Client: What is the target?

Consultant: It is CheW from Spirochaetota, an adaptor protein in bacterial chemotaxis.

Client: Here are the sequences.

Target: MSDNQGATSRYLSFVLGESVYAIPVGKVEVVLEMQAITRVPNAKPIVCGVINHRGSVVPVIDLAVSFSGSGQQNLAVAALIVLQLECDGELASFAMLADGVREVIDLDASVIEAIPDLGTRPSAGQAGNEKFVQAIAHVSDGFVIIVDMDAVYREAAA

Starting minibinder, 65 residues: MDEELRRDLLDVFKVYYGKDNERMYEKAREIVVERYGIEDEEEIKRIIEEAKEEFEERLYFRRRR

Structure prediction before any mutation:
């Protein structure tokens, strides 16, 4: 039985609201327990504040605000997923707020598909989260939304 | 140690270290034994501790030294 290493990638799955999301685990620096988030005046809507991580100020992104508008409610299980991306030749860090972190999963390309095209007439107001969704993966107990981390970073940094 | 095995273990530590250490060790052992077929208990423990020490060095000392 051959190994499909080239067709399988590892993701970190996590929960926001009623949905399960995934990001490439290679982008993850560490998952932290919830800590106090310092609010920042005039920040972008998805930026709920900042934390101090290893002596650096790291913005905290809450995608649930974009999806539901109610924000995070269950701090006892909440986590901060610290990510690193390269921006303009420099390494940039930000944290994503999650209601809960699940596990590292392997996703075969065969279970990943583009977002279904339902009613393509001017649907700009359909969902703000479409600009942050790269794909959907079908797993044994439902589906997992693969996040476009570059789009999230660009929205937060703009 | 196999570079792929090391990477798999570090990915586990990224998720569970400090938050659920019991599950961290459970998942790490599962990788070493079931995915890589290593059966010697002393070797399993050594592999996991070596990877954990590497993760801790990256986490606590990478930017502060």
């Amino acid at each position: 039985m051959s190994d499909n290493q080239g067709a399988t990638s590892r993701y970190l799955s996590f929960v926001l609201g009623e949905s399960v999301y995934a990001i490439p685990v290679g982008k993850v620096e560490v998952v932290l327990e919830m800590q106090a988030i310092t609010r920042v005046p005039n920040a972008k809507p998805i930026v709920c504040g900042v934390i101090n991580h290893r002596g650096s100020v790291v913005p905290v992104i809450d995608l649930a605000v974009s999806f539901s508008g109610s924000g995070q409610q269950n701090l006892a299980v909440a986590a901060l997923i610290v990510l690193q991306l390269e921006c303009d030749g420099e390494l940039a860090s930000f944290a994503m707020l999650a209601d809960g972190v699940r596990e590292v999963i392997d996703l075969d390309a065969s279970v990943i598909e583009a977002i279904p095209d339902l009613g393509t007439r001017p649907s700009a107001g359909q969902a703000g989260n479409e600009k942050f969704v790269q794909a959907i993966a079908h797993v044994s107990d439902g589906f997992v939304i693969i996040v476009d981390m570059d789009a999230v970073y660009r929205e937060a940094a703009a | 140690m196999d570079e792929e095995l090391r990477r798999d273990l570090l990915d586990v530590f990224k998720v569970y270290y400090g938050k659920d250490n019991e599950r961290m060790y459970e998942k790490a052992r599962e990788i070493v034994v079931e995915r890589y077929g290593i059966e010697d208990e002393e070797e399993i423990k050594r592999i996991i501790e070596e990877a954990k020490e590497e993760f801790e060095e990256r986490l606590y000392f990478r930017r502060r030294r």

Where does the binder sit?

Consultant: Mainly on the target's strands. The site includes nonpolar L12, V25, V28, V30, V31, L32 and V104, alongside charged R10, E29, E33, R54, E103 and D106. The binder's first helix and the following loop supply most of the contacts. Every structure and outcome here is a computer prediction, with nothing measured.

Client: The first trial combines R7K and D11E in the binder's first helix. What happens?

Consultant: Predicted affinity is lower, so the starting design stays. There, binder D11 forms a salt bridge with target R10 and rests against V25, while binder R7 lies near R10's like charge. The variant cannot be placed reliably on the target. Both mutations preserve charge, so side-chain shape may matter, but neither can be blamed alone.

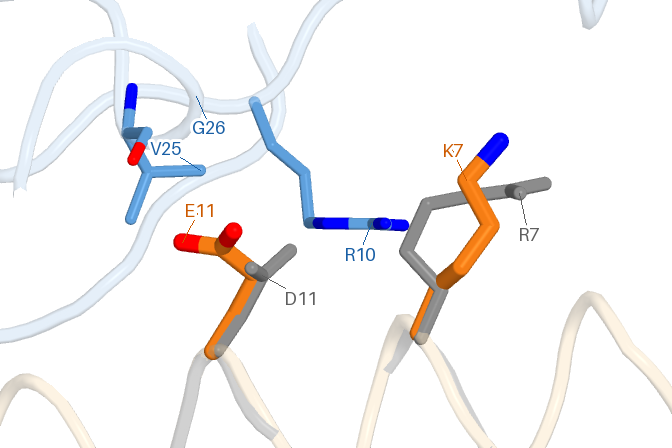
R7K and D11E are overlaid on the earlier pose near target R10, V25 and G26, with old side chains gray, new ones orange and target residues blue. These views use one predicted model apiece and draw its polar contacts as dashes; the discussion ignores those that don't recur across predictions.

Client: What about G18F, in the loop after that helix?

Consultant: It is predicted to boost binding and becomes the best design so far. Glycine only grazes target E33, whereas phenylalanine lies against V30 and L32. Covering these nonpolar side chains plausibly outweighs the losses elsewhere: binder V15's contact with target V104 and binder R23's salt bridge with E103.

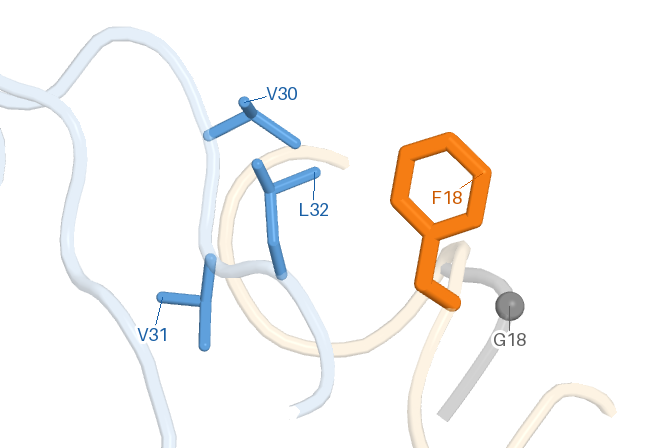
G18F is shown with target V30, V31 and L32.

Client: And R7E, reversing a charge in the first helix?

Consultant: The prediction is about level, so it is not kept. Arginine only brushes target R10 in this design, and glutamate finds no lasting partner. An opposite charge might seem helpful, but this position appears too peripheral to benefit.

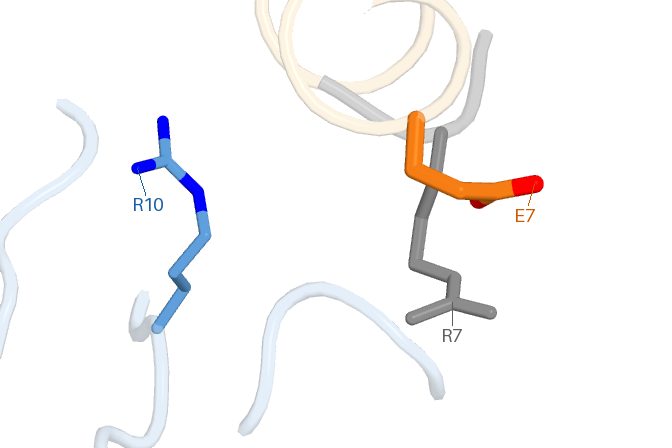
R7E is shown with target R10.

Client: How does K14M fare, further along that helix?

Consultant: It scores below the best design so far. Lysine hydrogen-bonds to the backbone of target V25 and V28. Methionine lies against both residues and keeps the backbone-to-backbone hydrogen bond with V31, but it has no amino group to donate side-chain hydrogen bonds. That loss is the likely cost, and binder V15 also slips off target L12.

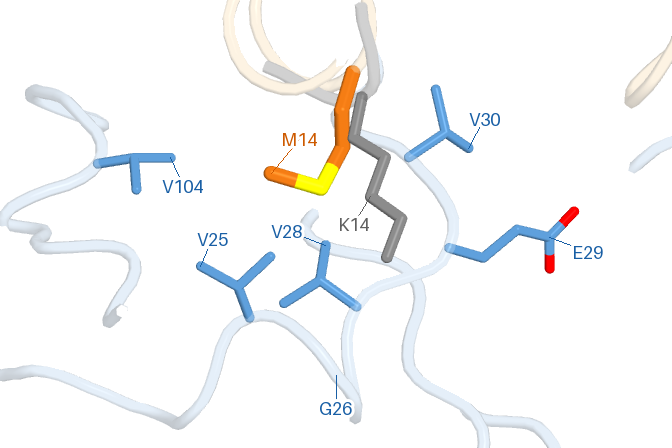
K14M is shown with target V25, G26, V28, E29, V30 and V104.

Client: What does K19V do in the loop?

Consultant: It comes out far ahead in the prediction and is carried forward with G18F. Lysine rests on target V31, while valine touches both V31 and E33. A compact nonpolar side chain may fit this strand better than a long, flexible, charged one, though the modest contact change does not fully explain so large a gain.

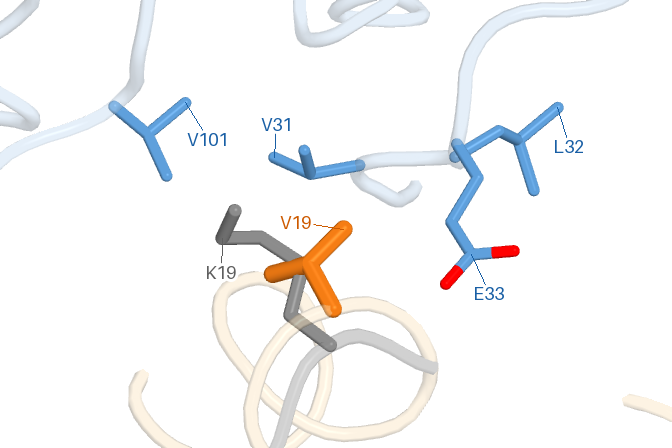
K19V is shown with target V31, L32, E33 and V101.

Client: What about R62K, in the binder's tail?

Consultant: Predicted affinity is essentially unchanged, and arginine stays. It sits near the like charge of target R54, while lysine only skims R54 and Q84. The swap keeps the positive charge and builds no substantial contact.

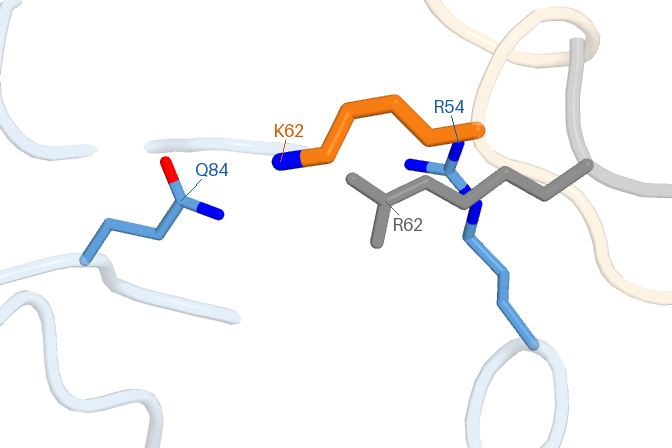
R62K is shown with target R54 and Q84.

Client: And R64N, in the same tail?

Consultant: The calculation rates it about the same, so it is left out. Neither side chain has a stable contact with the target. Binder R62 no longer sits near target R54, but easing that possible repulsion brings no evident benefit.

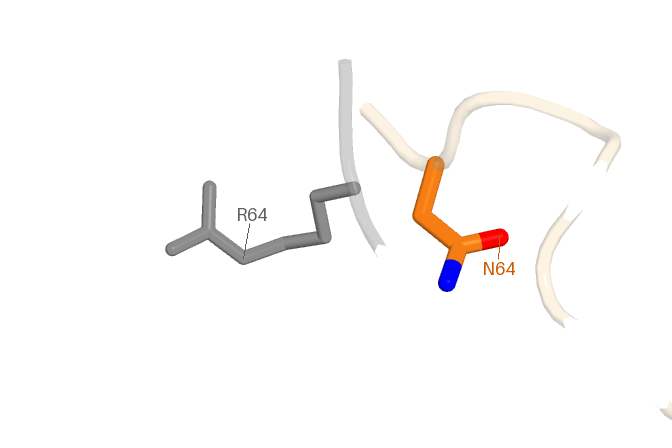
R64N is shown with the old binder overlaid on the new pose and no target residue near enough to draw.

Client: What happens with D11P and K14L together in the first helix?

Consultant: The pair is strongly disfavored by the calculation and is discarded. No dependable pose emerges. Proline cannot reproduce D11's salt bridge with target R10 and tends to disrupt a helix. Leucine cannot supply K14's side-chain hydrogen bonds to the backbone of target V25 and V28. Either could hurt, and this trial does not separate them.

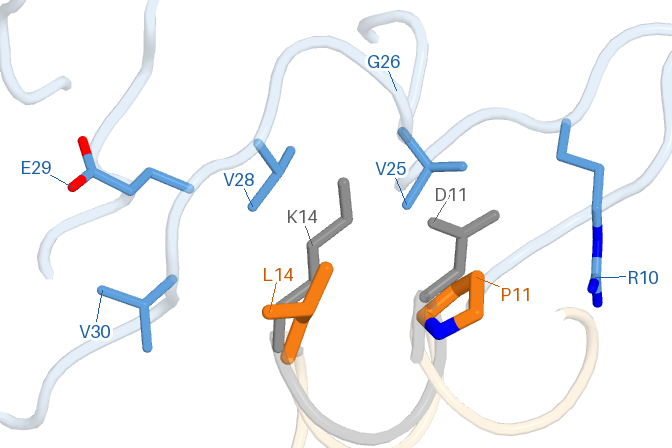
D11P and K14L are shown with target R10, V25, G26, V28, E29 and V30.

Client: How does R7E do now that the binder carries V19?

Consultant: It again ties in the prediction and is not adopted. Arginine and glutamate each make only glancing contact with target R10, which supports the view that charge matters little at binder position 7.

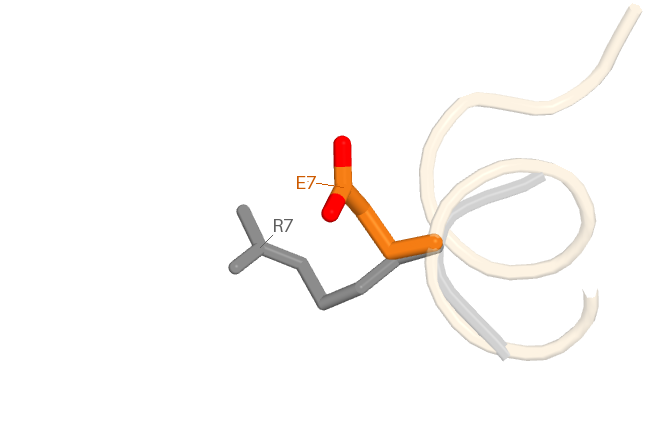
R7E is shown with no target residue close enough to draw.

Client: Back in the loop, what about F18V?

Consultant: Predicted binding holds about steady, and F18 stays. Phenylalanine covers target V30 and L32, while valine reaches only L32. A smaller nonpolar side chain apparently suffices, so an aromatic ring does not seem essential.

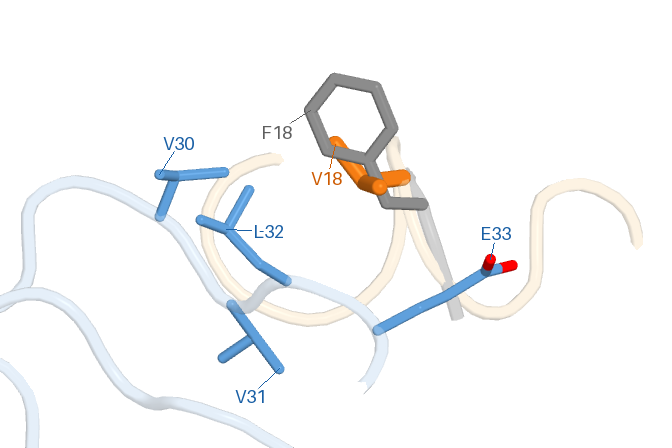
F18V is shown with target V30, V31, L32 and E33.

Client: And F18Y?

Consultant: It scores on a par with the best design so far, which stands. Tyrosine keeps phenylalanine's contacts with target V30 and L32, and its hydroxyl seems to be tolerated without adding anything. Binder R63 also comes to rest on target R54, with no clear gain.

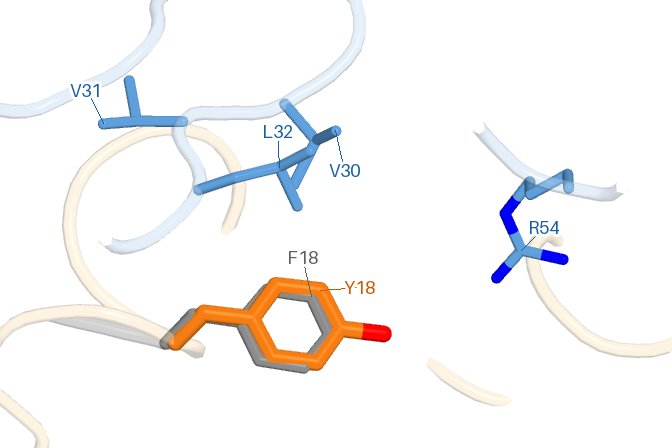
F18Y is shown with target V30, V31, L32 and R54.

Client: What does V15L do, late in the first helix?

Consultant: It is predicted to diminish binding, so valine stays. Valine sits against target L12, and leucine extends that contact to V101, E103 and V104. Touching more residues need not mean fitting better. The longer side chain may crowd this spot, though the contacts alone do not show why it loses.

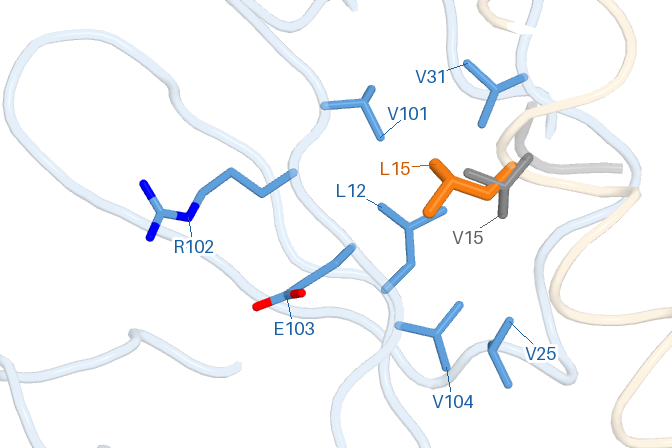
V15L is shown with target L12, V25, V31, V101, R102, E103 and V104.

Client: How about F18W in the loop?

Consultant: It comes out behind in the prediction and is dropped. Tryptophan keeps phenylalanine's contact with target L32 but loses V30. Valine loses V30 too without a penalty, so that alone cannot explain it. More likely, the bulky double ring is awkward to accommodate.

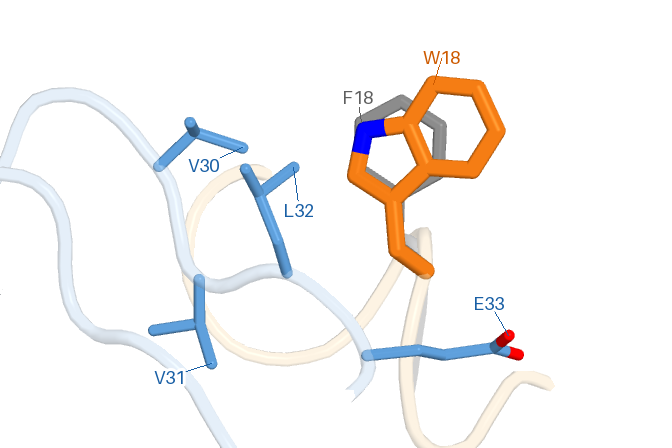
F18W is shown with target V30, V31, L32 and E33.

Client: What about F55S, in the binder's third helix?

Consultant: There is little change in predicted affinity, and F55 is retained. Phenylalanine only grazes target V30, and serine makes no persistent contact, so there seems to be little to lose. Binder R62 also moves away from target R54.

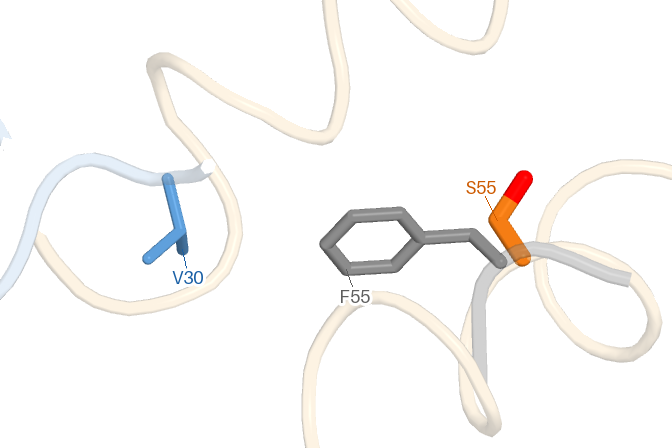
F55S is shown with target V30.

Client: And D8E in the first helix, combined with L59F in the third?

Consultant: The pair is favored by the calculation and becomes the best design so far. Binder D8's salt bridge with target R10 gives way to E8 lying against that arginine, while binder E4 gains a salt bridge to it. L59 only brushes target R54, whereas F59 settles against V30 and R54 and hydrogen-bonds to R54 through the backbone. An aromatic ring suits both a valine and an arginine's flat end, but the credit belongs to the pair, since neither mutation is tried alone.

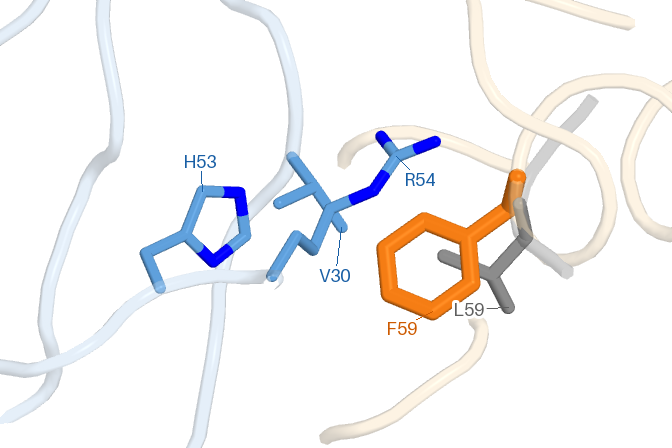
L59F is shown with target V30, H53 and R54.

Client: What happens with V15F and F59Q, in those same two helices?

Consultant: Predicted affinity is far lower, and neither is kept. Beforehand, binder V15 nestles against target L12 and V104, and F59 against V30 and R54. Afterward, the binder has no trustworthy placement. Crowding at position 15 would fit the leucine result, and glutamine removes the ring at 59, but their separate effects are unknown.

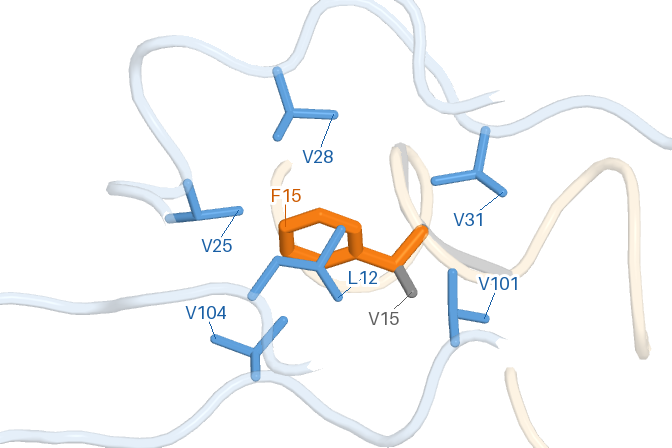
V15F is overlaid on the earlier pose with target L12, V25, V28, V31, V101 and V104.

Client: Which design is best overall?

Consultant: The one carrying D8E, G18F, K19V and L59F. It scores far above the start and has a confidently predicted interface.

Final sequence: MDEELRRELLDVFKVYYFVDNERMYEKAREIVVERYGIEDEEEIKRIIEEAKEEFEERFYFRRRR

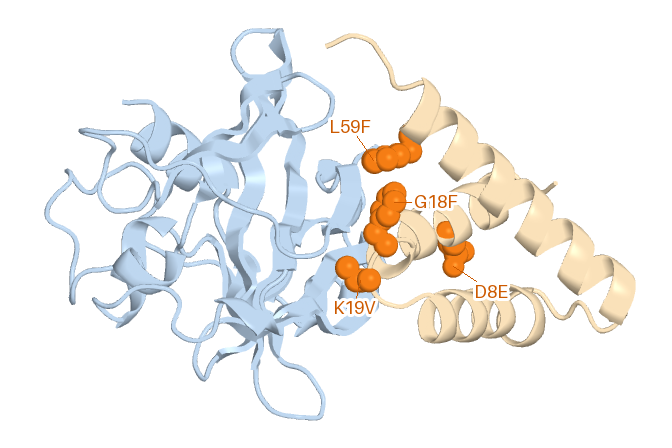
The final complex shows the target in pale blue and the binder in pale orange, with side chains that differ from the start as orange spheres.

Client: So what does this target want from a binder?

Consultant: The predictions favor well-fitted nonpolar side chains on its strands. That means a small valine at binder position 15 against target L12 and V104, and valine at 19 along V31, L32 and E33. At 18, phenylalanine, tyrosine or valine serves against L32. Phenylalanine at 59, over V30 and R54, is favored in combination with E8.

On the polar side, they favor lysine at binder position 14 for hydrogen bonds to the target backbone at V25 and V28. The best design also surrounds target R10 with acidic E4, E8 and D11. Binder K27 and R35 pair with target E103 and D106, and Y16 hydrogen-bonds to the backbone of R102, though these three binder positions are untested.

The predictions argue against extra bulk at 15, tryptophan at 18 and a nonpolar replacement at 14. D11 is best left alone, although the evidence comes only from paired mutations. The single swaps at 7, 55, 62 and 64, which touch the target lightly or not at all, make little predicted difference.